The target is the transcription regulator PadR N-terminal domain-containing protein from Gemmatimonadota.

Target sequence: MSPVRLTHATALILQALASGSRHGFQIMDVTGLASGTVYPVLRRLEREKAVASEWEDEDAAHEAGRRRRRIYGLTPSGQLLAEQARQRLAATQRVLAGGALGSMGPNGGRGG

Starting nanobody binder, numbered sequentially: EVQLVESGGGLVQAGGSLRLSCVASGITIRDRWMAWYRQPPGNERDWVATILVRSKFYADSVKGRFTVSRDNAKNTLYLQMNSLEPEDTATYYCWDQSSQIWGQGTLVTVSS

This is the structural model for those sequences.
């Protein structure tokens, strides 16, 4: 499996796609990341075959009264990478929450 | 409510053909990234085929034998399976990426 840099921003974008986001604006909205981060990551993931993109159907855009949008999605390899990213994010949150919870409990912050 | 309902599974001899259908309700399948997965008895769910807006992708094990397609007027996704082999025996699932909804599956048994 080719190495893919799994930065925090990349992990968040993979989670957005895994959760059903399909457009750059949806990804920005869900992740809180700016376009200057989101689109370069999408381009890299597409180059590495973890993401694919395609213009939406012309008739669908016309029926919705808008111009065609670029639709993004996870390839099968991208879905595996997204699962790895999910596990990494969950493990990080567990460490941070575990440390905080251990500190905040009746015994956690004060020994004894 | 989004629902995906597969049908068309059954018992078939090796070398035979089947066409699976996945009828969607609660969503319009045009432009949606949809996939077929299969779960062989006692094994994990494996990816089979993906259809984007127009582009189609296949697992190496089914290339040249299986074809994914959709009929937007009938809101139905298809999987045409030709030259079936005993290793194709599995429960086949339809999946929609955006909603993250799975169908309930249809069993395909290929006898030698």
């Amino acid at each position: 499996m080719s190495p893919v840099r799994l930065t925090h921003a990349t992990a968040l974008i993979l989670q957005a796609l895994a959760s059903g986001s399909r457009h750059g604006f949806q990804i920005m909205d869900v992740t809180g990341l700016a376009s200057g981060t989101v689109y370069p990551v999408l381009r890299r993931l597409e180059r590495e075959k973890a993401v694919a993109s395609e213009w939406e159907d012309e008739d669908a855009a016309h029926e919705a009264g808008r111009r065609r949008r670029r639709i993004y999605g996870l390839t099968p390899s991208g879905q595996l990478l997204a699962e790895q990213a999910r596990q990494r994010l969950a493990a990080t949150q567990r460490v941070l929450a575990g440390g905080a919870l251990g500190s905040m409990g009746p015994n956690g912050g004060r020994g004894g | 409510e989004v629902q995906l309902v597969e049908s068309g599974g059954g018992l078939v001899q090796a070398g035979g053909s089947l066409r699976l259908s996945c009828v969607a309700s609660g969503i319009t399948i045009r432009d949606r990234w949809m996939a077929w997965y299969r779960q062989p008895p006692g094994n994990e769910r494996d990816w089979v085929a993906t259809i984007l807006v127009r582009s189609k992708f296949y697992a190496d094990s089914v290339k040249g034998r299986f074809t994914v397609s959709r009929d937007n007027a009938k809101n139905t996704l298809y999987l045409q399976m030709n030259s079936l082999e005993p290793e194709d025996t599995a429960t086949y699932y339809c999946w929609d990426q955006s909603s993250q909804i799975w169908g309930q599956g249809t069993l395909v048994t290929v006898s030698s």

All structures and binding outcomes here are computed; none is measured.

True or false: a mutant with asparagine in place of Ser98, in the binder's CDR3, would outperform the starting design.

Result: False, the two are predicted to tie. Both small polar residues merely graze the target's Ser19, Gly20 and Arg22. The starting sequence remains the working design, the best so far.

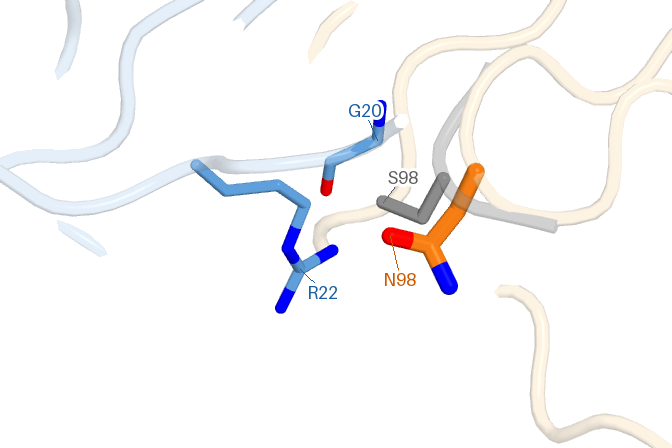
Asparagine in place of Ser98 near target Gly20 and Arg22, with the old side chain gray, the new orange and target residues blue. Here and below, any dashes link polar atoms that lie close in one sampled model; the text counts only contacts that most of the models share.

Do tyrosine in place of Val53 (CDR2) and alanine in place of Gln97 (CDR3) improve the fit?

Result: No, predicted binding worsens sharply. Val53 lies against target Glu54, Glu56 and Asp57, and Gln97 hydrogen-bonds to target Leu74's backbone. The mutant cannot be placed reliably. Tyrosine may crowd the site, and alanine has no side-chain bonding group, so either could be responsible.

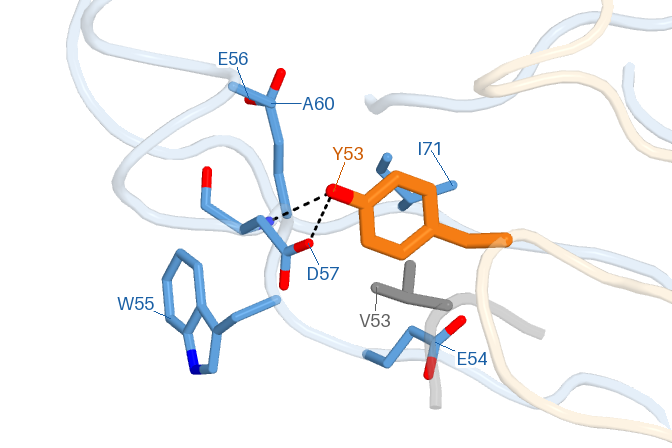
Tyrosine in place of Val53, with target Glu54, Glu56 and Asp57.

Would you regret ordering serine in place of Asp31 plus aspartate in place of Trp33, both in CDR1?

Result: Probably; predicted binding gets worse. Asp31 contacts target Glu56, Asp57 and Ile71, while Trp33 covers target Ala52, Ile71, Tyr72 and Gly73. No dependable pose emerges. A charge may suit that largely nonpolar patch poorly, though the two changes cannot be separated.

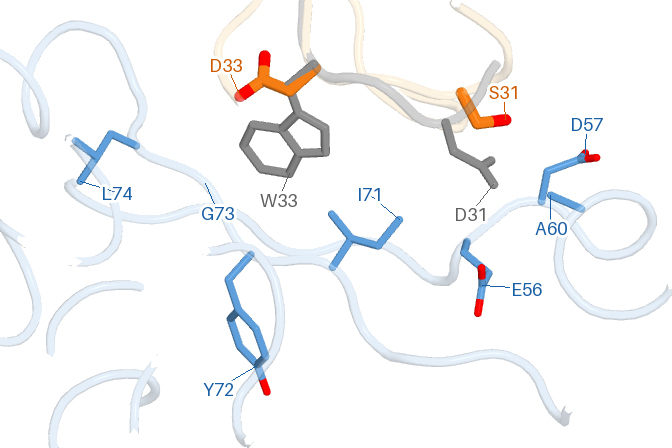
Serine in place of Asp31 and aspartate in place of Trp33, laid onto the earlier pose beside target Asp57 and Ile71.

Could phenylalanine in place of Trp33 give the binder a tighter hold?

Result: Yes, a tighter hold is predicted. The smaller ring covers the same four target residues, and binder Gln97 now also rests against target Gly73 and Leu74, perhaps because the surfaces settle closer. Phe33 joins the working design.

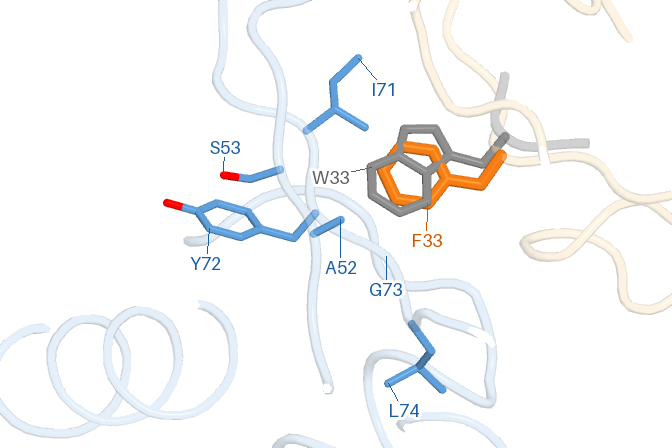
Phenylalanine in place of Trp33, with target Ala52, Ile71, Tyr72 and Gly73.

What do glutamate in place of Arg30 and tryptophan in place of Phe33, both in CDR1, do to binding?

Result: Predicted binding becomes much weaker, with no trustworthy pose. Tryptophan undoes the previous gain, but the starting design docks with it, which casts suspicion on Glu30. Arg30 forms a salt bridge with target Glu63, which glutamate would be expected to repel.

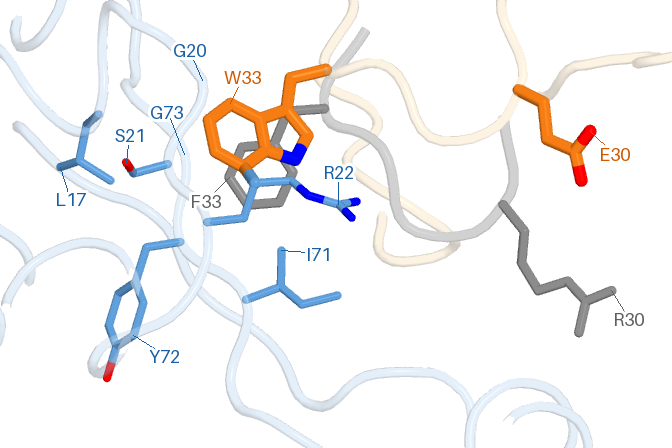
Glutamate in place of Arg30 and tryptophan in place of Phe33, with target Arg22, Ile71 and Tyr72.

With tyrosine in place of Arg54, in CDR2, does the binder become less sticky?

Result: No, it is modelled as about equally sticky. The backbone hydrogen bond to target Glu54 survives, and a bond to target Asp57 replaces one to target Trp55's backbone. The trade appears even, and Arg54 stays.

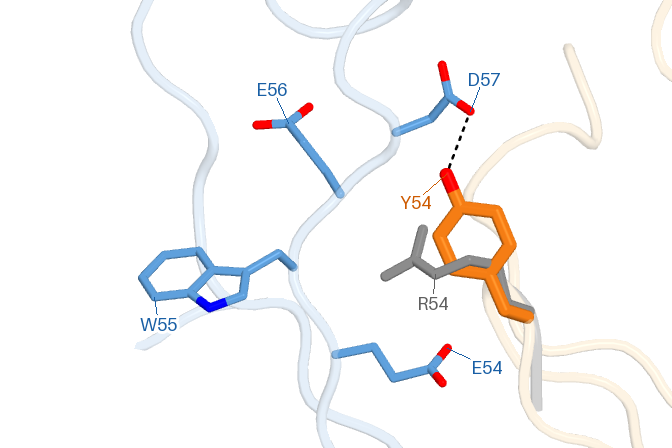
Tyrosine in place of Arg54, with target Glu54, Trp55 and Asp57.

True or false: leucine in place of Phe57, in CDR2, would beat the working design.

Result: True, it is predicted to bind better. Phe57 has no consistent target contact and leucine only brushes target Thr75, so the contacts do not explain the gain. Leu57 is carried forward.

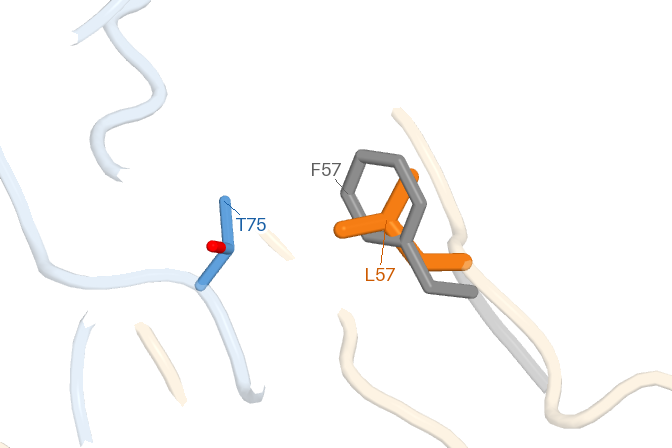
Leucine in place of Phe57, with target Thr75.

Do leucine in place of Phe33 and threonine in place of Ser55 (CDR2) improve complementarity?

Result: No, computed binding worsens. Thr55 preserves serine's hydrogen bonds to target Glu54 and adds packing there. Leu33, however, reaches only Gly73 of its four target partners, and binder Asp31 loses target Ile71. Poorer coverage without a ring is plausible, though neither change is tested alone.

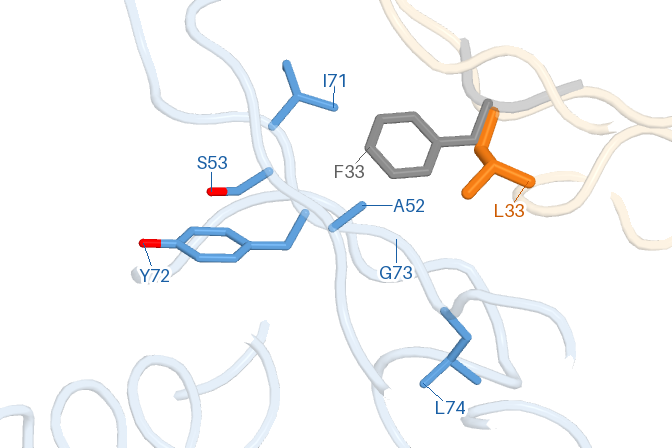
Leucine in place of Phe33, with target Ala52, Ile71, Tyr72 and Gly73.

Would you regret ordering asparagine in place of Arg32 (CDR1) together with tyrosine in place of Ser98?

Result: No, predicted binding improves. Arg32 puts positive charge beside target Arg22, whereas neutral Asn32 hydrogen-bonds to it. Ser98, by now bonded to that arginine, gives way to a ring that spans target Gly20, Ser21 and Arg22 and hydrogen-bonds to target Tyr72's backbone. Either change could contribute, and both enter the working design.

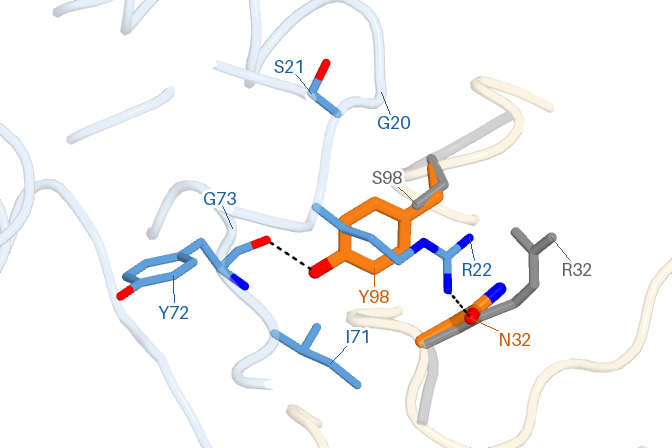
Asparagine in place of Arg32 and tyrosine in place of Ser98, with target Gly20, Ser21, Arg22 and Tyr72.

Could lysine in place of Gln100, in CDR3, tighten the grip?

Result: No, the predicted grip stays similar. A hydrogen bond to target Ala18's backbone is exchanged for packing against target Ser19, suggesting that this bond is replaceable. Gln100 remains.

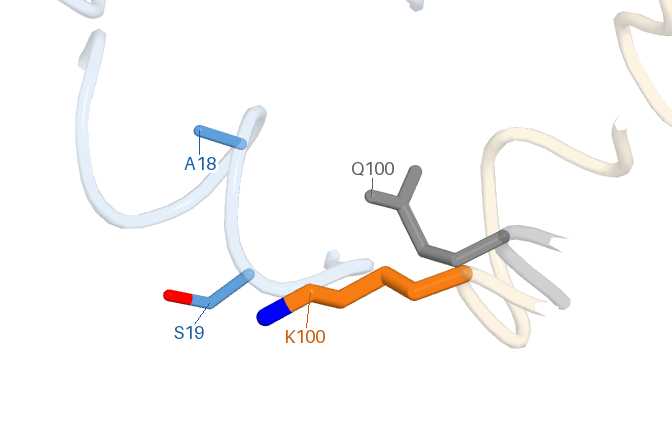
Lysine in place of Gln100, with target Ala18 and Ser19.

What consequence do serine in place of Arg54 and tryptophan in place of Tyr98 have?

Result: Modelled binding becomes far weaker. Ser54 keeps the backbone bond to target Glu54 and adds another bond to it, but loses target Trp55. Trp98 touches only target Arg22, giving up Gly20, Ser21 and the Tyr72 bond. The bulkier ring may fit badly, but the blame cannot be apportioned.

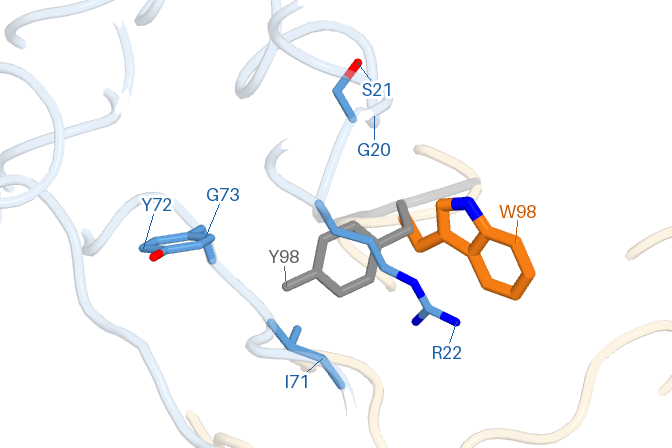
Tryptophan in place of Tyr98, with target Gly20, Ser21, Arg22 and Tyr72.

With tyrosine in place of both Asp31 and Ser55, is the binder less sticky?

Result: Yes, it is predicted to be less sticky. Tyr31 adds contact with target Ala60 and a bond to target Asp57; Tyr55 packs against target Ala52 and Glu54 but loses one Glu54 bond. Meanwhile, binder Arg30 loses target Asp57 and Ala60, and binder Phe33 loses target Ile71. The added bulk may displace useful neighbors.

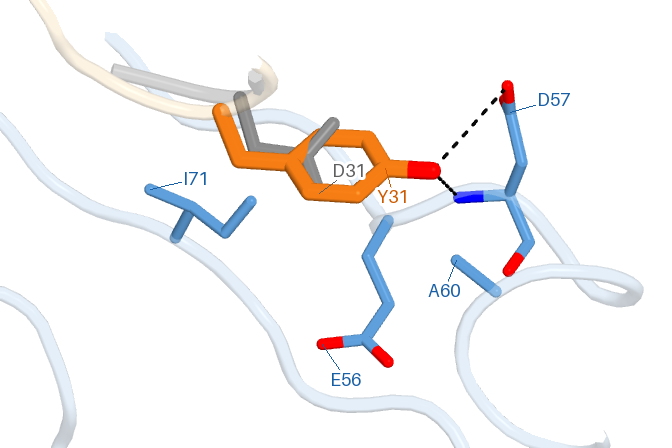
Tyrosine in place of Asp31, with target Glu56, Asp57, Ala60 and Ile71.

True or false: histidine in place of Tyr98 would outperform the working design.

Result: False, the prediction is roughly a tie. Histidine retains only the packing against target Arg22, so tyrosine's other contacts, including the bond to target Tyr72, appear dispensable. Tyr98 stays.

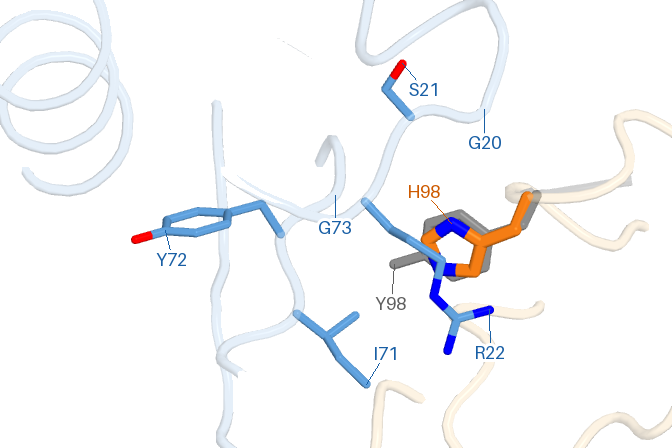
Histidine in place of Tyr98, with target Gly20, Arg22 and Tyr72.

Does tyrosine in place of Asn32 make the surfaces match better?

Result: No, predicted binding worsens. The hydrogen bond to target Arg22 becomes simple packing, while binder Asp31 loses target Ile71 and binder Gln97 stops packing against target Leu74. A compact hydrogen-bonding partner seems to suit this spot better.

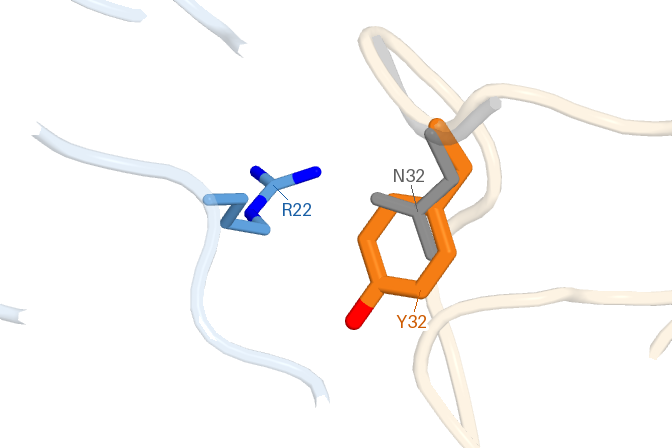
Tyrosine in place of Asn32, with target Arg22.

Is asparagine in place of Tyr98 an order you would regret?

Result: Probably; computed binding gets worse. Like histidine, asparagine touches only target Arg22, so contacts alone cannot explain their different outcomes. A modest aromatic ring may lie better against the arginine's flat, charged end.

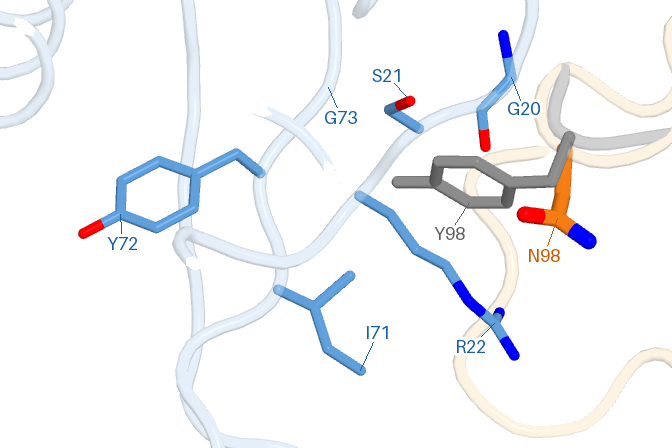
Asparagine in place of Tyr98, with target Gly20, Arg22 and Tyr72.

Could lysine in place of Asp31 strengthen the hold?

Result: No, the predicted hold is far looser, and no reliable pose is found. Asp31 sits near the like charge of target Glu56, so reversing it looks attractive. Yet it also packs against target Glu56, Asp57 and Ile71 and bonds to Asp57's backbone. Lysine may spoil that fit or meet repulsion from target Arg22.

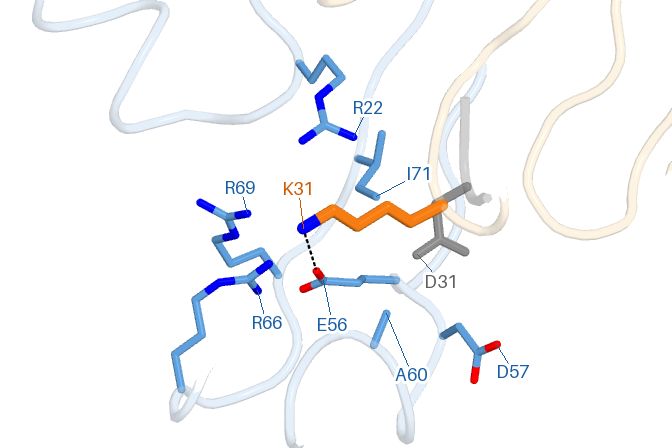
Lysine in place of Asp31, with target Arg22, Glu56, Asp57 and Ile71.

The best design overall carries Asn32, Phe33, Leu57 and Tyr98. It has a confidently modelled interface and is predicted to bind far better than the start.

Final sequence: EVQLVESGGGLVQAGGSLRLSCVASGITIRDNFMAWYRQPPGNERDWVATILVRSKLYADSVKGRFTVSRDNAKNTLYLQMNSLEPEDTATYYCWDQYSQIWGQGTLVTVSS

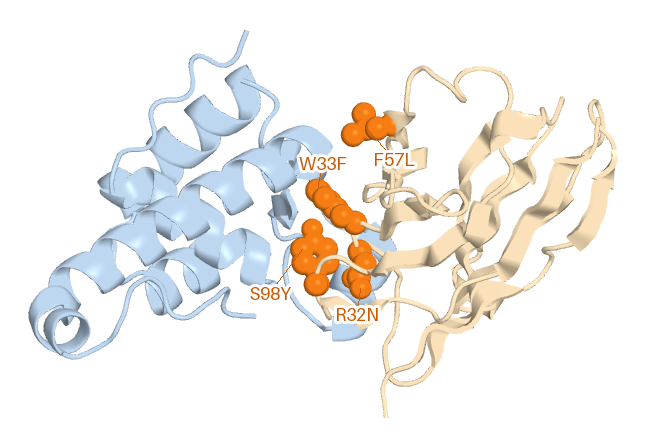
The final complex, target pale blue and binder pale orange, with side chains that differ from the start as orange spheres.

The predictions favor phenylalanine at binder position 33, over the target's Ala52 and Ile71 to Gly73 strands. Beside target Arg22, they favor compact, neutral asparagine at binder position 32 and tyrosine or histidine at 98. In CDR1, keep Arg30 paired with target Glu63 and Asp31 against target Asp57's backbone.

The binder's Val53, Arg54 and Ser55 make backbone hydrogen bonds to target Glu54, and its Gln97 bonds to target Leu74. Leucine is preferred to phenylalanine at binder position 57 for unclear reasons, while 54 tolerates tyrosine and 100 tolerates lysine.

On the binder, the predictions argue against lysine at 31, tyrosine at 32, tryptophan at 33, asparagine at 98 and probably negative charge at 30. Tyrosine at 31, 53 or 55, tryptophan at 98, and aspartate or leucine at 33 also deserve caution, though each appears only alongside another change.